Mutating a minibinder against an AIG2-like protein

A phenylalanine on a target helix, with an arginine beside it, marks the binding site on the gamma-glutamylcyclotransferase AIG2-like domain-containing protein. The binder has 84 residues and three helices. All structures and effects on binding here are computational predictions, not measurements.

Target sequence: MKKRYYIAYGSNLNIRQMRMRCPSARIIGTSEIPDYELLFKGSRTGSYLTIEPKKGSRVPVAAWEVTVEDEQALDRYEGFPTFYYKTEMKLPIKGIRSGRIRMRNTFVYIMHENRPFGVPSRFYMATCLEGYRSFGFDETYLLDAIKTSRRMSHERK

Starting binder: GKAELARLYQESFEATDRQFFGPNPAAPPPTDESDDREERKLRAVLRRLERESGDDRALQRKARELRRFLDALSAYKKLEARGL

Folding the sequences together gives this model.
């Protein structure tokens, strides 16, 4: 079975939760997606992280090696293809133990862009913050995403 | 017992997972009151895990995981209170 490299930028940075969703997944390393920004968007039932193009911005990410079965589970959790779609990116991945950088073909889930901006639940935010802390990521990325998404949700009123 | 404690832990995270994932949650959006109630339940589970885990490494790991989540929740609530 061919394994793939999955890029997480949201709740799947949470190692505890990822183990429950994808029991065979393995942490490979970290990277950044250049020229993208973090945003909170969603539906009437909740808002979740996504990424969209923005020149000059970046999004910190973790890379997971996932099996076909893990990817099927991720597809269910992400509501693929209706809520999130998948796209491929070639990214430099810095290995967790080795610190060596290797270019990898990866895939990432992105929410369909026509979803409205919104504010996440406290529990979703806590899940993402726990993930950021595990990888030592700058938590202001999450705070900026909330600020932007709150502002954008109000601009139509 | 230890089995009951493991079950309570799993039920706590199972409920959290279902409530916060996917475009199709089974319940209405949470309120401040419902969030506070759920947090109190999780803190009660944490207190029992910390008191009753003894030298059981699996239960000790569960306690650490739950504490990390609740610490992140508290941190976010403090930022919210400051006008985030």
């Amino acid at each position: 079975m061919k394994k793939r490299y999955y890029i997480a930028y949201g709740s799947n940075l949470n190692i505890r939760q990822m183990r429950m969703r994808c029991p065979s997944a393995r942490i490979i390393g970290t990277s950044e997606i250049p020229d993208y920004e973090l945003l909170f968007k969603g539906s009437r039932t909740g808002s979740y992280l996504t990424i969209e193009p923005k020149k000059g911005s970046r999004v910190p990410v973790a890379a997971w090696e996932v099996t076909v079965e893990d990817e099927q589970a991720l597809d269910r959790y992400e509501g693929f293809p209706t809520f999130y779609y998948k796209t491929e990116m070639k990214l430099p991945i810095k290995g967790i133990r080795s610190g060596r950088i290797r270019m990898r073909n990866t895939f990432v889930y992105i929410m369909h862009e026509n979803r409205p901006f919104g504010v996440p639940s406290r529990f979703y935010m806590a899940t993402c913050l726990e993930g950021y802390r595990s990888f030592g990521f700058d938590e202001t990325y999450l705070l900026d995403a909330i600020k932007t998404s709150r502002r954008m949700s109000h601009e139509r009123k | 017992g230890k089995a009951e404690l493991a079950r309570l832990y799993q039920e706590s995270f199972e409920a959290t997972d279902r409530q916060f994932f996917g475009p199709n949650p089974a319940a209405p959006p949470p309120t401040d009151e419902s969030d506070d109630r759920e947090e109190r339940k999780l803190r009660a589970v944490l207190r029992r895990l910390e008191r009753e885990s003894g030298d059981d490494r699996a239960l000790q790991r569960k306690a650490r995981e739950l504490r990390r989540f609740l610490d992140a929740l508290s941190a976010y609530k403090k930022l919210e209170a400051r006008g985030l």

Each design mutates the template, meaning the best binder so far. Mutated residues always belong to the binder, and the residues they contact belong to the target.

Design 1. Phe21, in the loop after helix 1, rests against Arg21. Does Phe21→Leu give the target a stronger partner? Yes, a stronger one is predicted, and it becomes the template. Leucine settles against Gln17, Phe123, Tyr124 and Thr127, while binder Pro23 gains Tyr48 and Glu78. The smaller side chain probably fits a recess that suits a ring poorly.

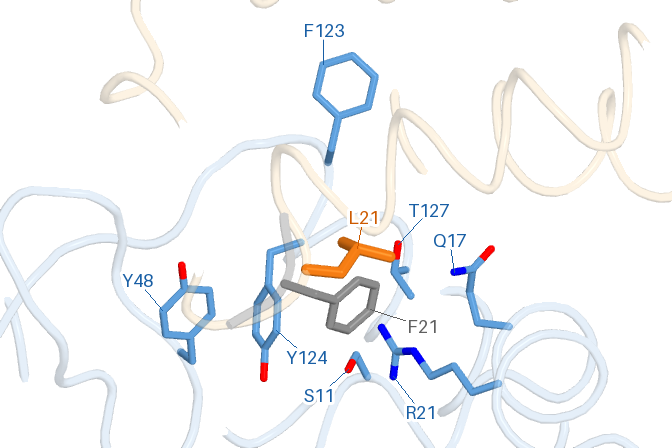
Phe21→Leu, with the old side chain gray, the new one orange, and target residues including Gln17, Arg21, Phe123 and Tyr124 blue. Only one of the repeated predictions is pictured each time, with dashes for its possible hydrogen bonds; only those that persist from model to model count as bonds in the text.

Design 2. Phe13 touches Arg16 and Met20, Asp17 forms a salt bridge with Arg21, and Leu21 fills its recess. Is a variant with Phe13→Val, Asp17→Gln and Leu21→Tyr at least as good as the template? No, it is predicted to fall short. Val13 keeps only Met20, the salt bridge disappears, and Tyr21 merely grazes Tyr48 and Tyr77. Vacating the recess may contribute, though the mutations are not separated.

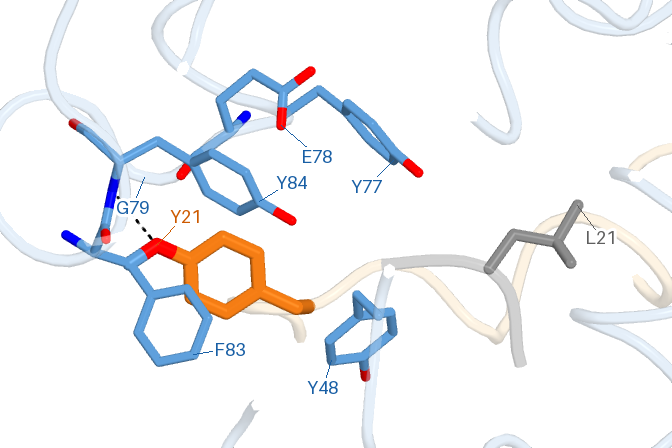
Leu21→Tyr near target Tyr48 and Tyr77, with the old binder laid onto the new pose.

Design 3. Glu65 pairs with Arg19, Ala75 brushes Arg133, Leu79 touches Leu143, and Leu84 touches Leu143 and Ile146. How do Glu65→Arg, Ala75→Leu, Leu79→Glu and Leu84→Arg affect binding strength? Predicted strength drops sharply. Arg65 pairs with Glu130 but lies close to positive Arg16, Leu75 adds little, and Glu79 and Arg84 make no lasting contact. Repulsion and lost hydrophobic packing are both plausible causes.

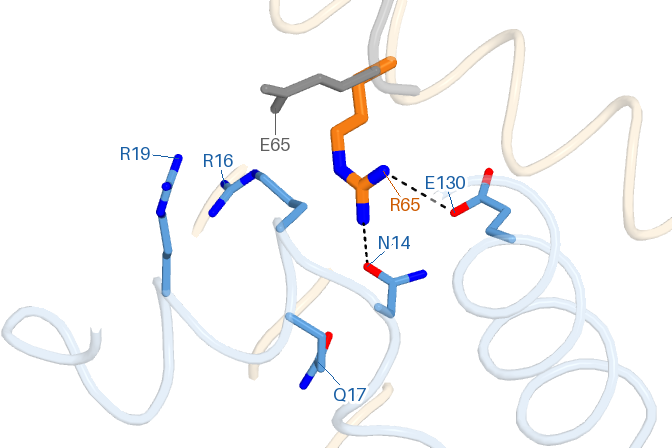
Glu65→Arg near target Arg16, Arg19 and Glu130.

Design 4. Phe69, on helix 3, lies against Arg16, Phe123, Ala126 and Thr127. Say we introduce Phe69→Lys: gain, loss or no real change? A computed loss. Lysine only skims its neighbors, Glu130 included. It seems to surrender the ring's packing without a firm polar contact in return, while bringing positive charge near Arg16.

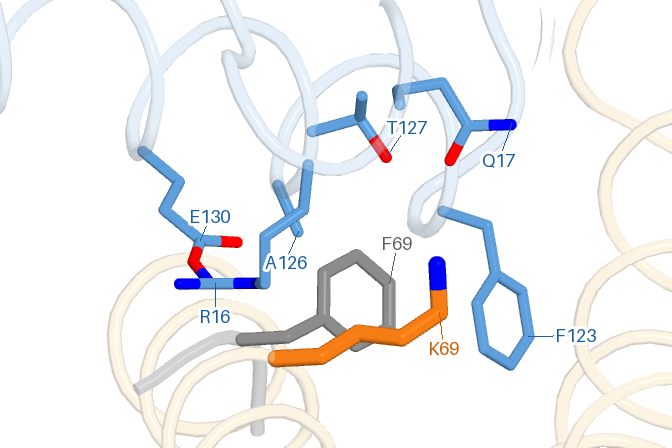
Phe69→Lys among target Arg16, Phe123, Thr127 and Glu130.

Design 5. Asp17 pairs with Arg21, the Gly22 backbone hydrogen-bonds to Tyr48, Glu39 grazes Phe123, and Asp71 has no stable contact. Do Asp17→Lys, Gly22→Ser, Glu39→Ala and Asp71→His make a weaker binder? Yes, a far weaker one is predicted. Ser22 keeps the backbone bond and adds Tyr77, while Ala39 and His71 change little. Lys17 is the likeliest culprit, since it replaces a salt bridge with positive charge in an arginine-rich area.

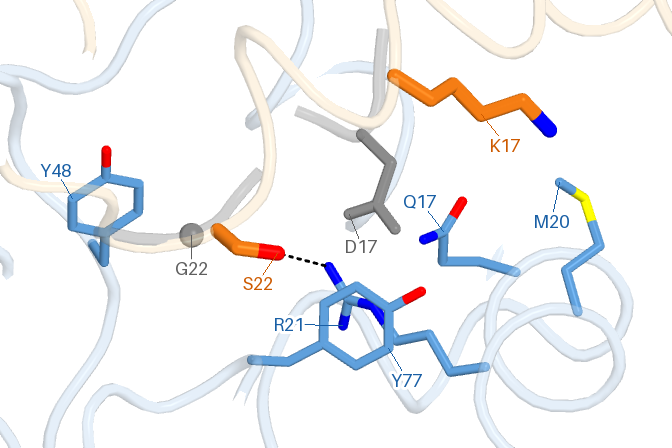
Asp17→Lys and Gly22→Ser near target Gln17, Arg21, Tyr48 and Tyr77.

Design 6. Phe20 on helix 1, and Asp35 and Glu38 on helix 2, all touch Phe123. Would Phe20→Tyr, Asp35→Gln and Glu38→His hurt binding? No, they are expected to help, and all three enter the template. Each keeps Phe123, Tyr20 and Gln35 add Ser121, and Gln35 hydrogen-bonds to the Arg122 backbone. Together they may enclose the target's ring better, with less charge around it.

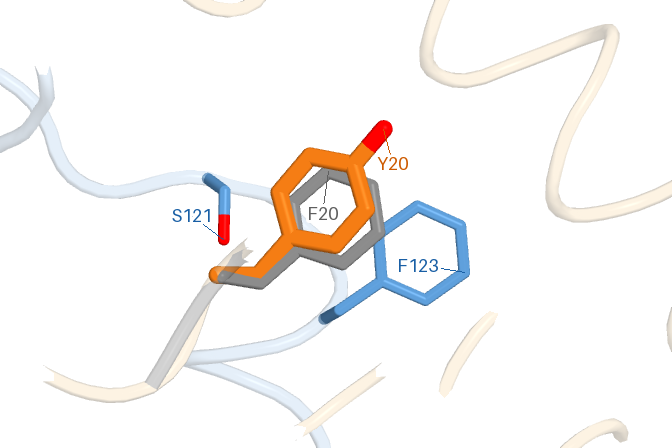
Phe20→Tyr beside target Ser121 and Phe123.

Design 7. Glu14 touches Met20, Leu21 touches Gln17, Tyr124 and Thr127, and Gln35 spans Ser121 to Phe123. Do Glu14→Met, Leu21→Trp and Gln35→Thr give the target a stronger partner? No, the modelled partner is weaker. Met14 adds Arg16, but Thr35 keeps only Phe123. Trp21 bonds through its backbone to Tyr77 and retains just Thr127 of leucine's neighbors, suggesting that it is too bulky for the recess.

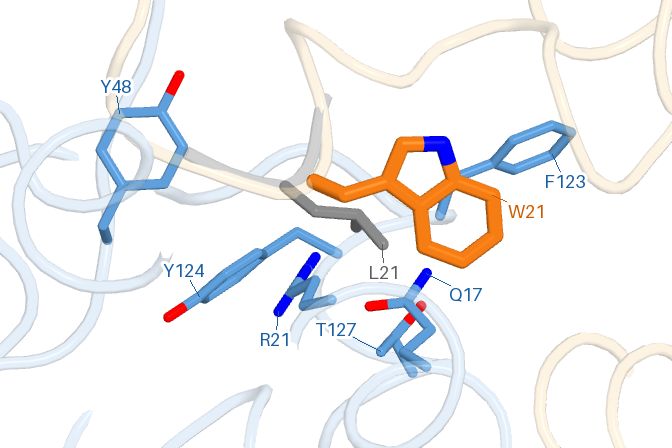
Leu21→Trp near target Gln17, Tyr124 and Thr127.

Design 8. Phe13 touches Arg16 and Met20, Asp17 bonds to Arg21 and Tyr77, Arg18 has no regular partner, and Ala72 brushes Ala126 and Arg133. Does a variant with Phe13→Met, Asp17→Gln, Arg18→Pro and Ala72→Pro measure up to the template? Yes, it is a predicted match, and the template stays. Met13 keeps Arg16, binder Gln17 hydrogen-bonds to target Gln17, and Pro18 grazes Tyr48 and Tyr77. Pro72 meets Leu129, Glu130 and Arg133, perhaps offsetting the lost salt bridge.

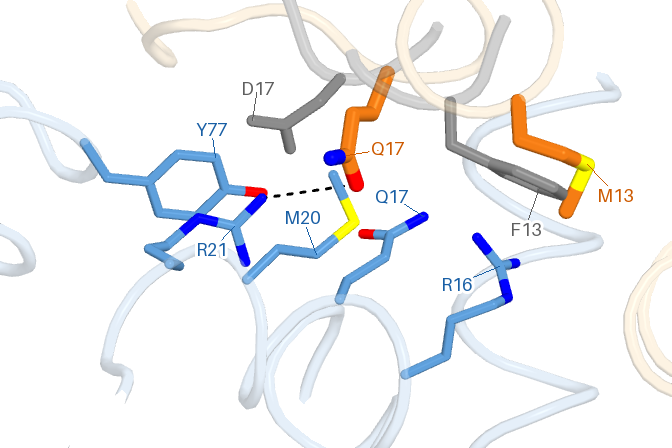
Asp17→Gln and Phe13→Met near target Arg16, Gln17, Met20 and Arg21.

Design 9. Leu21 occupies its recess, loop residue Pro29 touches Arg44, and Glu65 skims Arg16 and Glu130. What do Leu21→Gln, Pro29→Glu and Glu65→Asp do to binding strength? Computed strength is essentially unaffected, so none is kept. Glu29 still meets Arg44, and Asp65 touches Arg16. Gln21 hydrogen-bonds to Thr127 and the Phe123 backbone, so a polar side chain of roughly leucine's size apparently serves too.

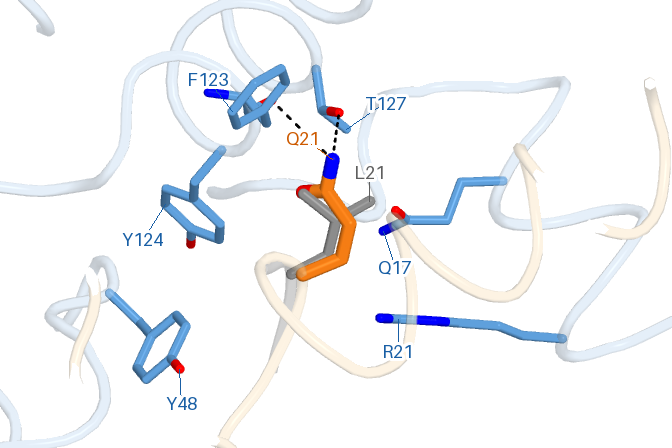
Leu21→Gln near target Phe123, Tyr124 and Thr127.

Design 10. Leu79, late in helix 3, now only just reaches Leu143. Suppose we make Leu79→Trp: gain, loss or no real change? No real change is predicted, and leucine stays. Tryptophan rests on Leu143, but binder Leu73 loses Ala126 and binder Tyr76 loses Leu129, which may cancel the benefit.

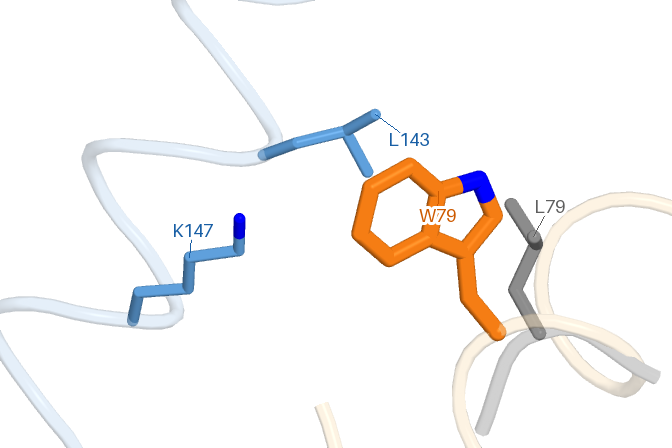
Leu79→Trp beside target Leu143 and Lys147.

Design 11. Glu65, on helix 3, lightly contacts Arg16 and Glu130. Does Glu65→His weaken the binder? No, it is modelled as equivalent, and the template stands. Histidine leans on Arg16 and hydrogen-bonds to Glu130, but packing lost elsewhere may balance these gains.

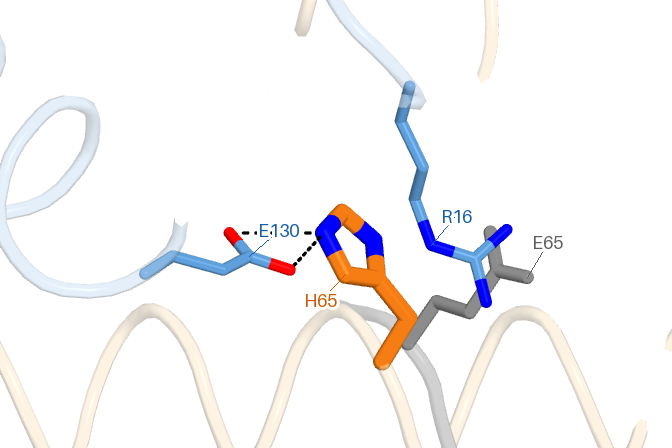
Glu65→His with target Arg16 and Glu130.

Design 12. Asp32, on helix 2, forms a salt bridge with Arg122. Would Asp32→Pro hurt how the binder sticks? No, little effect is expected, and the template is unchanged. Proline hardly reaches Arg122, so this bridge appears dispensable.

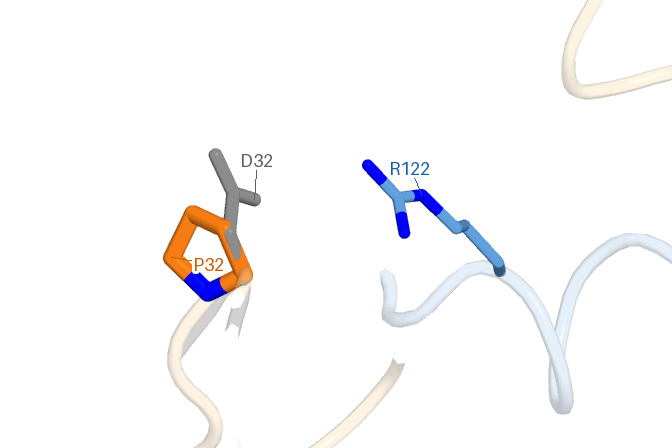
Asp32→Pro beside target Arg122.

Design 13. Tyr20 and Gln35 touch Ser121 and Phe123, Gln35 also bonds to Arg122, Glu39 touches Phe123, and Leu21 sits in its recess. Do Tyr20→Leu, Leu21→Phe, Gln35→Asp and Glu39→Asp make a stronger partner? No, a much weaker one is predicted. Leu20 and Asp35 keep only Phe123, which Asp39 scarcely reaches. Phe21 trades Tyr124 and Thr127 for Arg21 and Tyr77, and binder Asp17 loses its salt bridge. As design 1 suggests, the ring at position 21 probably explains part of the loss.

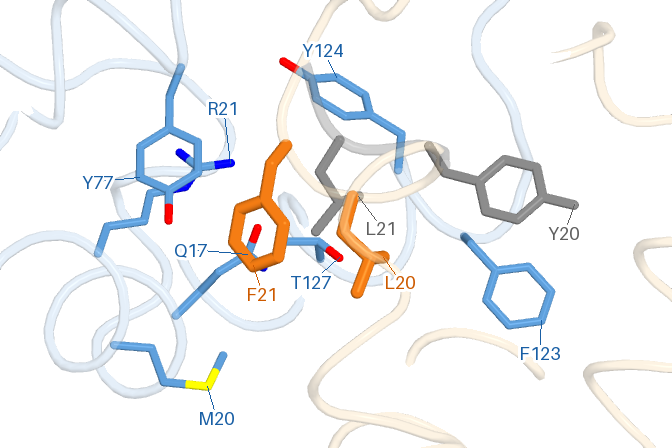
Leu21→Phe and Tyr20→Leu near target Gln17, Arg21, Tyr77 and Phe123.

Design 14. Asp32 pairs with Arg122, and Glu80 with Arg122 and Arg150. Phe69 covers Phe123, Ala126, Thr127 and Glu130, while Ala72 brushes Ala126 and Arg133. Does a variant with Asp32→Arg, Phe69→Asn, Ala72→Val and Glu80→Tyr clear the bar set by the template? Yes, it surpasses it in predicted binding and replaces it. Arg32 only grazes Arg122, but Asn69 hydrogen-bonds to Glu130. Val72 fits against Ala126, Leu129 and Arg133, and Tyr80 against Val119, Ile146 and Arg150. These gains along helix 3 plausibly outweigh the lost ring and salt bridges, though no single mutation can take the credit.

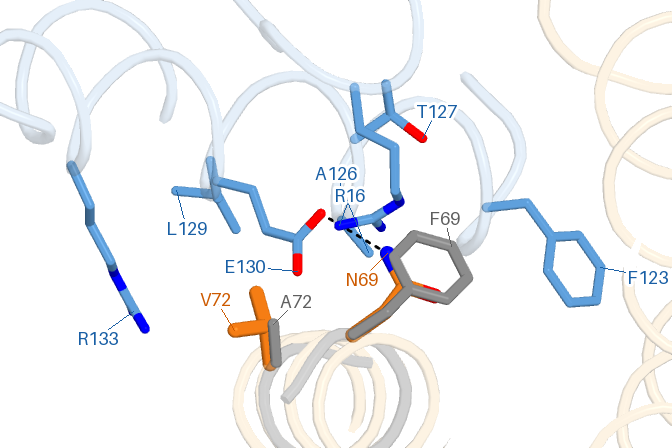
Phe69→Asn and Ala72→Val near target Ala126, Leu129, Glu130 and Arg133.

Design 15. Gln35 lies along Ser121, Arg122 and Phe123, hydrogen-bonding to Arg122. What is the impact of Gln35→Asp? Predicted binding strength is about the same, and glutamine stays. Aspartate keeps only Phe123. The contacts do not explain this tolerance, which cautions against crediting Gln35 alone for design 6.

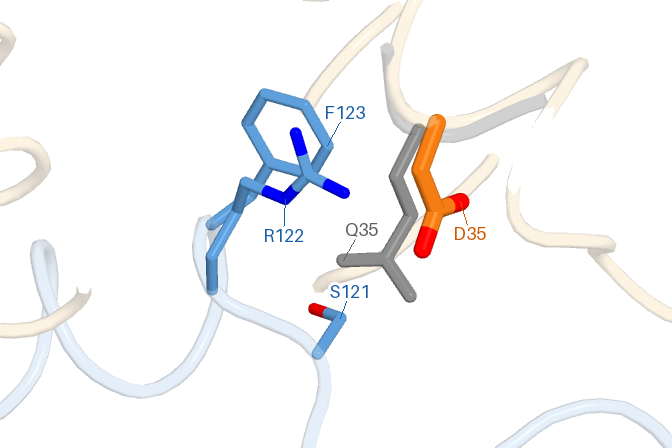
Gln35→Asp beside target Ser121, Arg122 and Phe123.

Design 14 is the best overall, with far better predicted binding than the start. It carries Phe20→Tyr, Phe21→Leu, Asp32→Arg, Asp35→Gln, Glu38→His, Phe69→Asn, Ala72→Val and Glu80→Tyr.

Final binder: GKAELARLYQESFEATDRQYLGPNPAAPPPTRESQDRHERKLRAVLRRLERESGDDRALQRKARELRRNLDVLSAYKKLYARGL

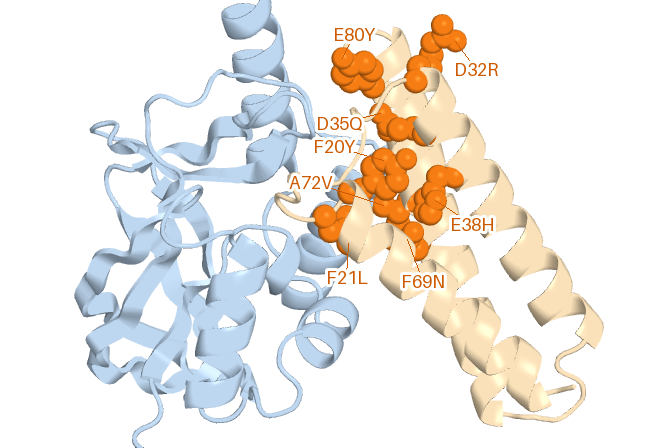
The final complex, with the target pale blue, the binder pale orange, and side chains that differ from the start as orange spheres.

The predictions favor a binder that surrounds target Phe123, here with Thr16, Tyr20, Leu21, Leu73 and one face of helix 2. The clearest preference is for a medium-sized, nonaromatic side chain at binder position 21: leucine, or possibly glutamine. Along helix 3, the favored combination has a hydrogen-bonding partner for target Glu130 at 69, valine at 72 and tyrosine at 80, with nonpolar residues at 79 and 84 near target Leu143. Binder Asp17 suits target Arg21, though its bridge may be replaceable, and positions 32 and 35 tolerate some change.

The predictions disfavor aromatic rings at binder position 21 and lysine at 69. On the less certain evidence of combined mutations, they also argue against lysine at 17, arginine at 65 and charged residues at 79 and 84.